# Fitting a helical minibinder to a loop of bbp_327

This site posed a mixed chemical problem: a stretch of mostly loop offered nonpolar side chains, exposed backbone groups and flanking lysines, so a partner had to cover greasy surface without stranding polar atoms. The target was the uncharacterized HIT-like protein bbp_327 from Buchnera aphidicola subsp. Baizongia pistaciae. All structures and binding effects here were computed, not measured.

Target sequence: MCQNIFQKIIKGIIPSKIIYQDKEITAFHDINPIAPIHILVVPNLLIKSLNEINENNKHILGNMLYISIKIAKKFKIDKNGYRLIINCNQHGRQEIQHLHLHLLGGKKLNKI

Starting 71-residue minibinder: QLTAEDEAAIARFLDQQAAILENQGGDAEELQSLYRQMKRQYGEQNLSPELREKYESFIRILERELAKAMQ

In silico complex, binder last:
Amino acid sequence: MCQNIFQKIIKGIIPSKIIYQDKEITAFHDINPIAPIHILVVPNLLIKSLNEINENNKHILGNMLYISIKIAKKFKIDKNGYRLIINCNQHGRQEIQHLHLHLLGGKKLNKI
Amino acid sequence: QLTAEDEAAIARFLDQQAAILENQGGDAEELQSLYRQMKRQYGEQNLSPELREKYESFIRILERELAKAMQ
Repeated sequence: MCQNIFQKIIKGIIPSKIIYQDKEITAFHDINPIAPIHILVVPNLLIKSLNEINENNKHILGNMLYISIKIAKKFKIDKNGYRLIINCNQHGRQEIQHLHLHLLGGKKLNKI
Repeated sequence: QLTAEDEAAIARFLDQQAAILENQGGDAEELQSLYRQMKRQYGEQNLSPELREKYESFIRILERELAKAMQ
């Protein structure tokens, strides 16, 4: 099966501005940002969506959130604020079937 | 194994980064990080001749800008 674009970025096949990477998590700049800070935080292992989370892999969600918090502080958007979004499937407008968290900040974001 | 789409994506990234450096340079830490990333990812990768040439050209830009930033 073909690898998705996030798998390619994680493996270093496709370049991206990588901000953080360990054995479980990779974070990089979104190529089409909608805010001054728009960073994707993704598990290295292919988990297609939030619906694929179970007792064995749920720890990854905590790691994704924690890494996002650290990145927000690194980019100095922690005080003014930021938004974390995980879209799930078509109605959530998830565009790539590889679980990912959007970290958005650096400006006042539109109301929900 | 790189596909044609992969090589096109790499070429676009290189063009984008070259334009940024040409317009405003970069700080030493960012340039050093990018240099190491590029060498790790593509230094020994089997690239098409055209992409290999673009990569090598970009590496020389990085080395030049890094030398300036470290001055």

The binder's first helix lay along target I14 through K17, with binder D6 salt-bridged to target K8. Its second helix met the same loop around target G12, I13, P15 and S16. Each mutant was built on the incumbent, the best design at that point. Residues below belong to the binder unless marked as the target's.

## Helix 1 along the target loop

The first mutation, Q17E, replaced a glutamine that rested against target K17. The mutant looked like a better binder than the starting design in the prediction and became the incumbent. The glutamate kept the packing and added a salt bridge to that lysine, so the gain probably came from supplying a complementary charge with almost no change in shape.

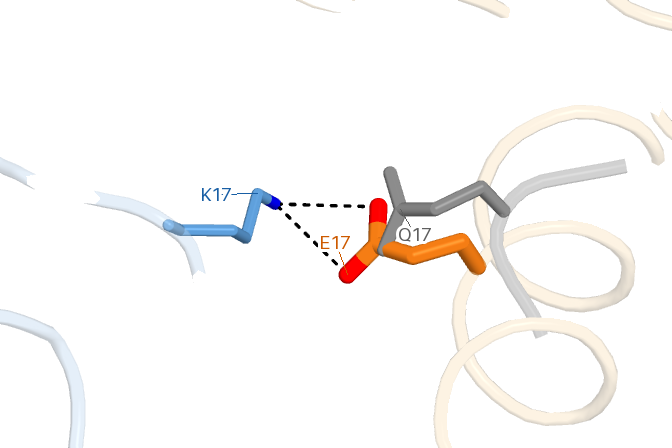
Q17E beside target K17, with the old side chain in gray, the new one in orange and the target in blue. Each close-up shows one of several predicted models, with close polar atoms joined by dashes; the text goes by what most predictions agree on, which may be fewer bonds.

I20W put a large aromatic ring where isoleucine had only grazed target K17. This mutant was predicted to bind less strongly and was dropped. The tryptophan did lie against the lysine, so the contacts alone did not explain the loss.

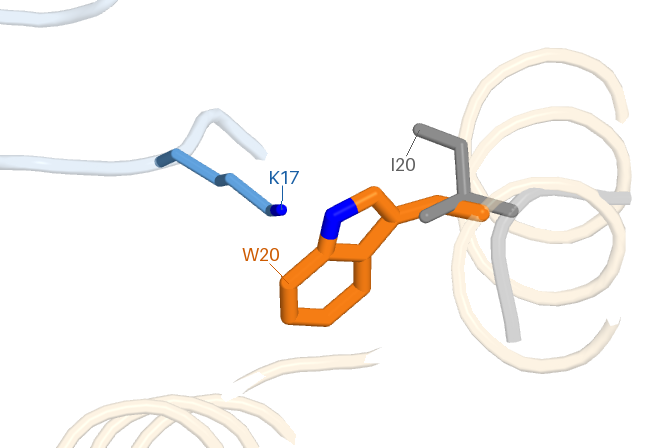
I20W next to target K17.

I10V+I20Q shortened an isoleucine that touched target I14 and P15 and made position 20, at the fringe of target K17, polar. With both applied, modelled binding went down, and the incumbent stayed. Q20 hydrogen-bonded to target K17, but V10 reached only target P15, and D6 also lost touch with target I14. Thinner nonpolar cover may have outweighed the new bond, though neither mutation was tested alone.

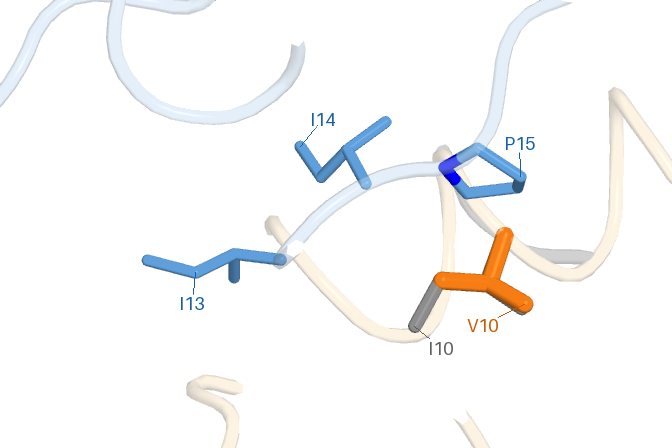
I10V with target I13, I14 and P15.

A9I+F13W enlarged an alanine on target I14 and a phenylalanine spanning target P15, S16 and K17. The computed result was a slight gain in affinity, and both mutations were carried forward. I9 stayed on target I14, while W13 kept the old ring's partners and extended to target I31. Extra buried surface was a plausible cause, with the credit unassignable between them.

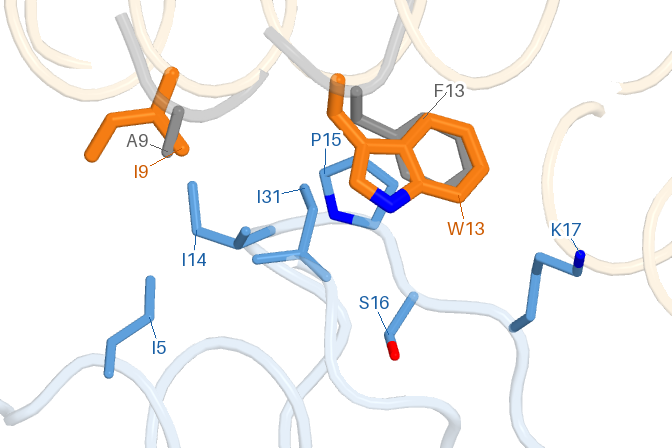
F13W and A9I among target I5, I14, P15, S16, K17 and I31.

Q16R lengthened a side chain that leaned on target I31. The mutant was expected to gain affinity and took over as incumbent. Arginine kept that contact and added a hydrogen bond to the backbone of target I31, probably because its long stem could pack while its tip donated to the carbonyl. In this model, W13 held steadily to only target P15 and S16.

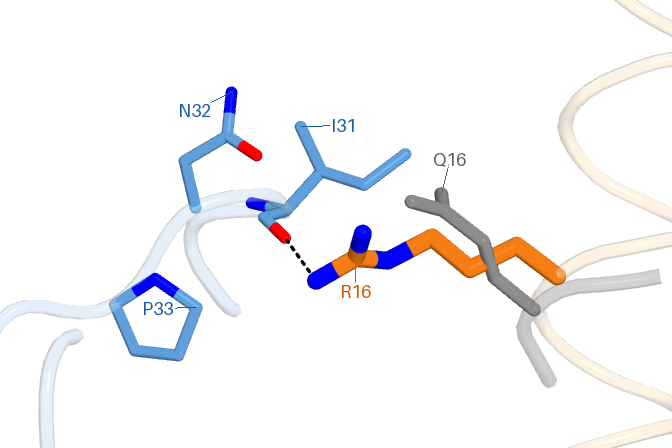
Q16R with target I31, N32 and P33.

## Helix 2 and the loop backbone

Q41A removed a glutamine that touched target G12 and hydrogen-bonded to its backbone. In the prediction it looked like neither a better nor a worse binder, so it was not kept. A41 made no lasting contact, and R16 and Y42 lost their bonds to the target backbone. New packing elsewhere, including W13 on target I31 and Q37 on target P15, may have compensated.

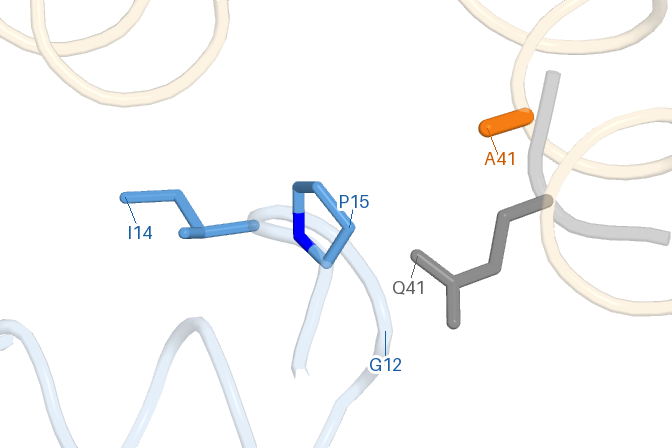
Q41A near target G12, I14 and P15.

D27P+Y42R+E53R changed two residues without stable target contacts, along with a tyrosine that bonded to the backbone of target I13 and covered target P15. The mutant was predicted to bind about as strongly, leaving the incumbent in place. None of the new side chains engaged the target, which suggested that the tyrosine's contacts were dispensable, although offsetting effects remained possible.

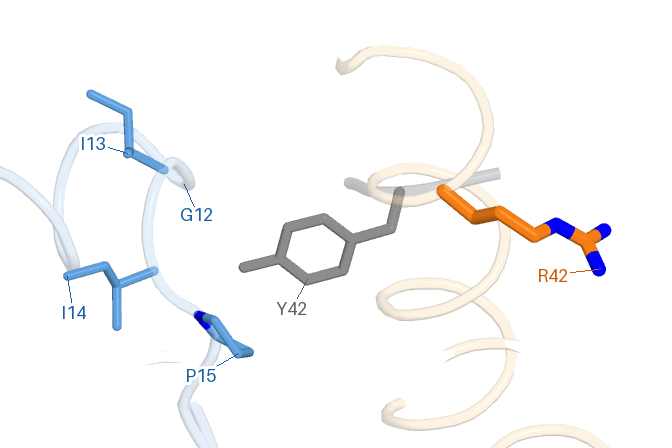
Y42R beside target G12, I13, I14 and P15.

## The helix 1 face over target P15

I10Y+W13F altered two neighbors on target P15, the tryptophan also touching target S16. Computed binding fell, and the pair was discarded. Both new rings retained those contacts, but I9 came off target I14 and R16 lost its hold on target I31. A bulky tyrosine could have shifted the helix, though that mutation was not isolated.

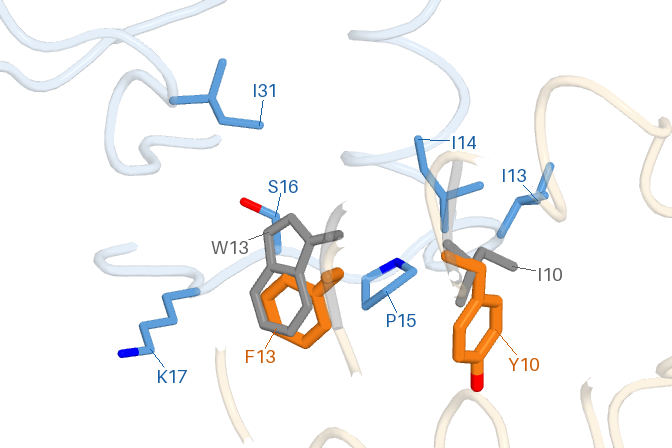
W13F and I10Y with target I13 through K17 and I31.

W13F+A18G+I20R shrank the ring on target P15 and S16 and changed two positions that had no steady partner. The prediction was a large loss in affinity, and the incumbent stood. F13 spanned target P15 through K17, while R20 brought a positive charge close to target K17, which also gained a salt bridge from E30. Repulsion was one possible cost, but glycine could also have destabilized helix 1 without touching the target.

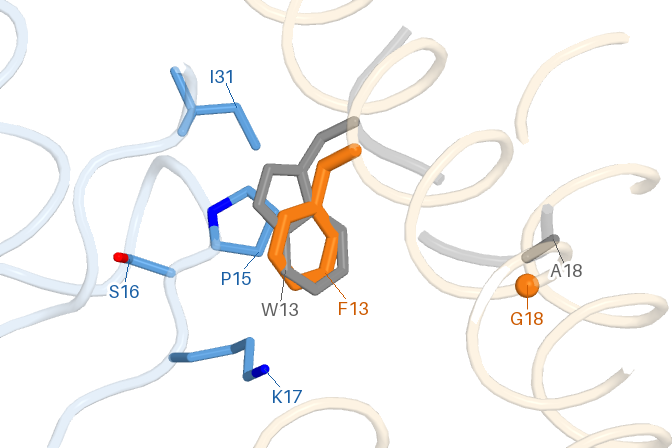
W13F and A18G, shown with target P15, S16, K17 and I31.

R12D+W13F+Q24E combined the same ring change over target P15 and S16 with acids at two positions lacking regular contacts. This mutant was expected to lose a great deal of affinity and was set aside. D12 merely brushed target I31, F13 kept only target P15, and I9, I10 and R16 all lost packing. The altered charges may have disturbed the helix or its seating.

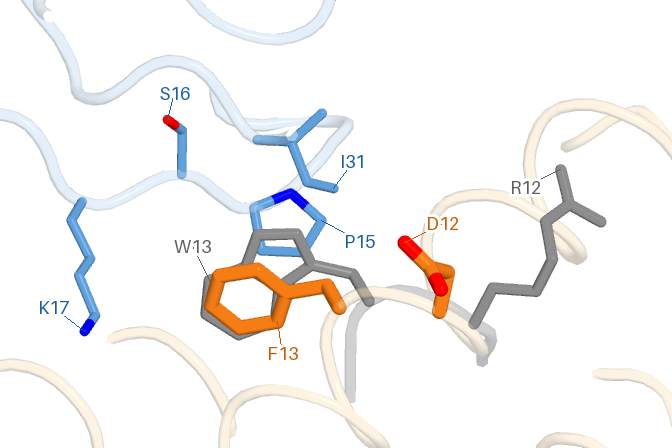
W13F and R12D, shown with target P15, S16, K17 and I31.

## Both helices around target G12 to P15

W13M+M38I+Q41H replaced the ring on target P15 and S16, a methionine skimming target P15, and the glutamine bonded to target G12. The modelled mutant looked like a worse binder and was not retained. H41 preserved the backbone bond, all three new residues touched target P15, and M13 traded target S16 for target I31. Meanwhile I9 and Y42 lost their contacts, so crowding around the proline or loss of the flat ring might have been responsible.

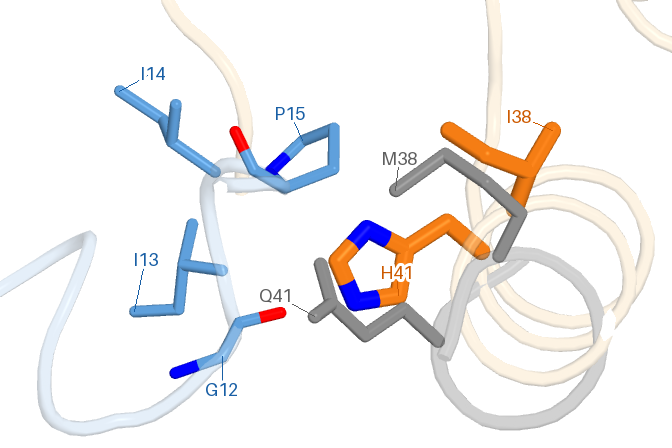
Q41H and M38I with target G12, I13, I14 and P15.

E7Q+M38L+Y42V changed a glutamate with no steady partner, the methionine at the edge of target P15, and the tyrosine on target I13 and P15. Predicted binding was about as strong as before, and the incumbent remained. L38 settled against target P15, while Q7 and V42 made no lasting contact. Again the tyrosine seemed replaceable, at least alongside other mutations.

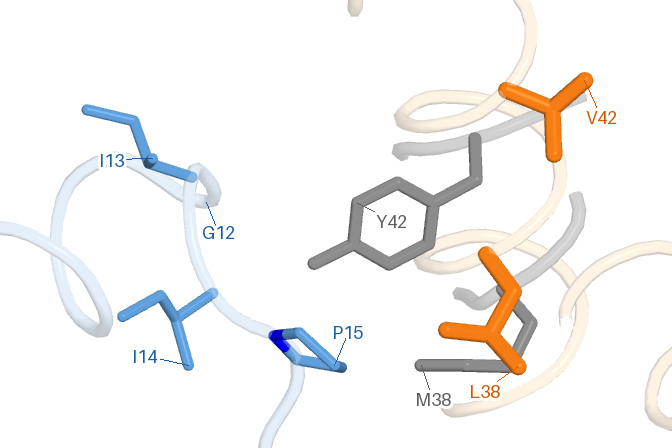
Y42V and M38L with target G12, I13, I14 and P15.

D6L+R16I+Q41F put hydrophobic residues in place of the salt bridge to target K8 and the backbone bonds to target I31 and G12. Computed binding dropped sharply, and the mutant was rejected. It could not be placed reliably on the target, so no new contacts could be read. Removing several directional interactions at once may have left too little to orient the helices.

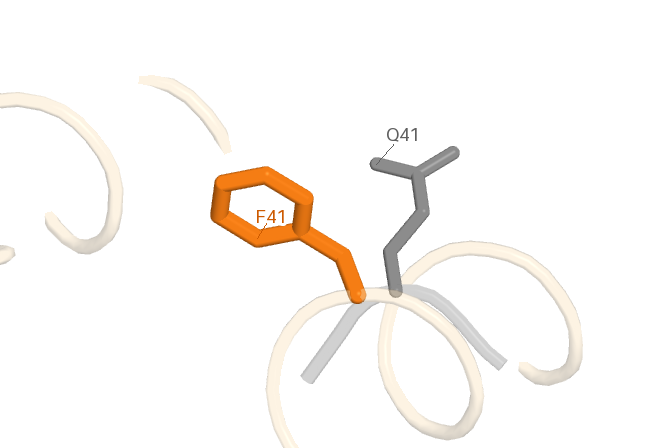
Q41F, with the old binder laid onto the new pose and no target residue near enough to draw.

Y42D, on its own, exchanged the tyrosine on target I13 and P15 for a short acid. The result was a predicted loss in affinity, so tyrosine stayed. D42 found no stable partner, Q37 lost its bond to the backbone of target S16, and Q41 no longer packed against target G12. Since arginine and valine had been tolerated in combinations, the likelier trouble was aspartate itself, a poor helix former whose charge is ill suited to nearby carbonyls.

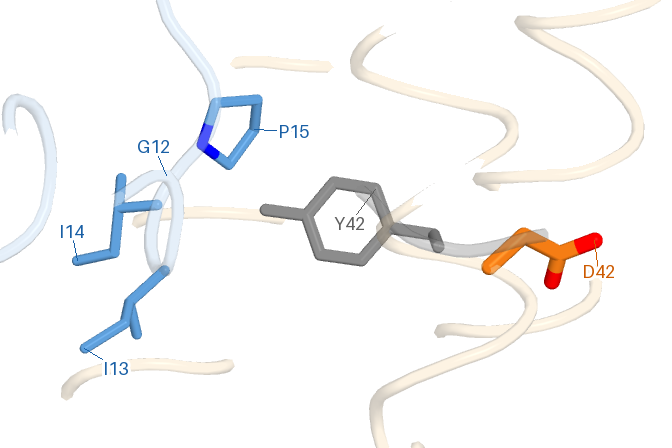
Y42D beside target G12, I13, I14 and P15.

## Helix 1 beside target K17

W13F+I20R+E50A changed the ring on target P15 and S16 and two residues without steady contacts, one of them in helix 3. The mutant was expected to gain slightly in affinity and became the incumbent. F13 covered target P15 through K17, R20 sat near the like charge of target K17, and A50 stayed unengaged. Q45 took over from Y42 in bonding to the backbone of target I13.

The earlier mutant with W13F+I20R had fared far worse, differing only in carrying A18G instead of E50A. That pointed to harm from the glycine, help from A50, or both, although neither position held a target contact.

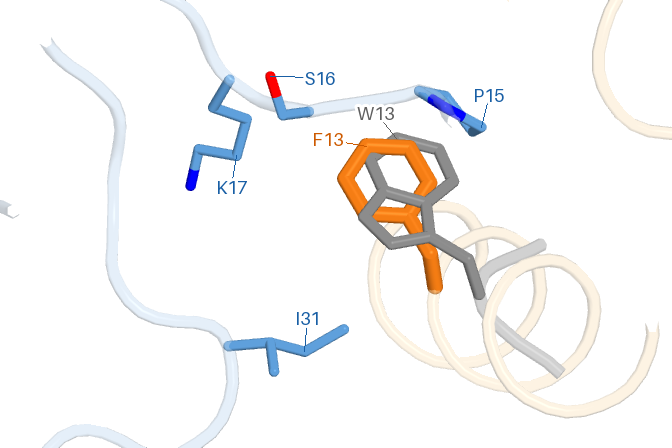
W13F with target P15, S16, K17 and I31.

## The assembled interface

That last mutant was the best overall, differing from the start by A9I+Q16R+Q17E+I20R+E50A, with position 13 back at phenylalanine. It was predicted to bind far better than the starting design, though confidence in its interface was only moderate.

Final sequence: QLTAEDEAIIARFLDREAARLENQGGDAEELQSLYRQMKRQYGEQNLSPALREKYESFIRILERELAKAMQ

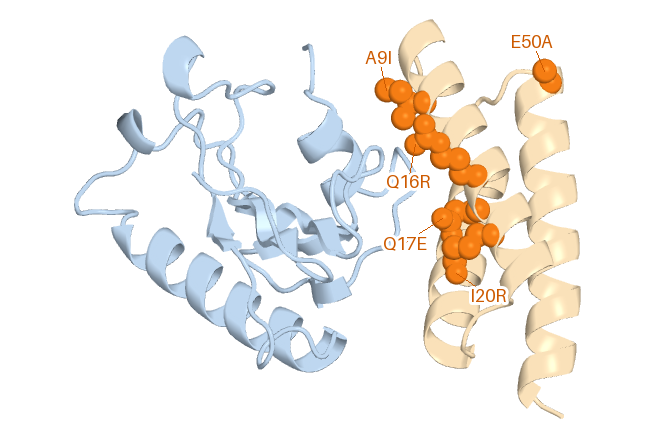
The final complex, with the target in pale blue, the binder in pale orange and side chains that differ from the start as orange spheres.

The predictions favored a nonpolar center held by polar contacts at its edges. In the center, I10 covered target I14 and P15, an aromatic residue at 13 lay across target P15 through K17, I9 met target I5, and M38 touched target P15. The best-supported choices, each isolated by a single mutation, were glutamate at 17 for target K17 and arginine at 16 for the backbone of target I31. In the final model, R16 also bonded to target N32.

D6 paired with target K8, while Q37, Q41 and Q45 hydrogen-bonded to the loop backbone, although positions 41 and 42 tolerated some substitution. The predictions disfavored tryptophan at 20 and aspartate at 42. On the weaker evidence of combined mutations, they also argued against resizing I10, giving up the ring at 13, placing glycine at 18 or acids at 12 and 24, and trading several polar anchors for hydrophobic side chains at once.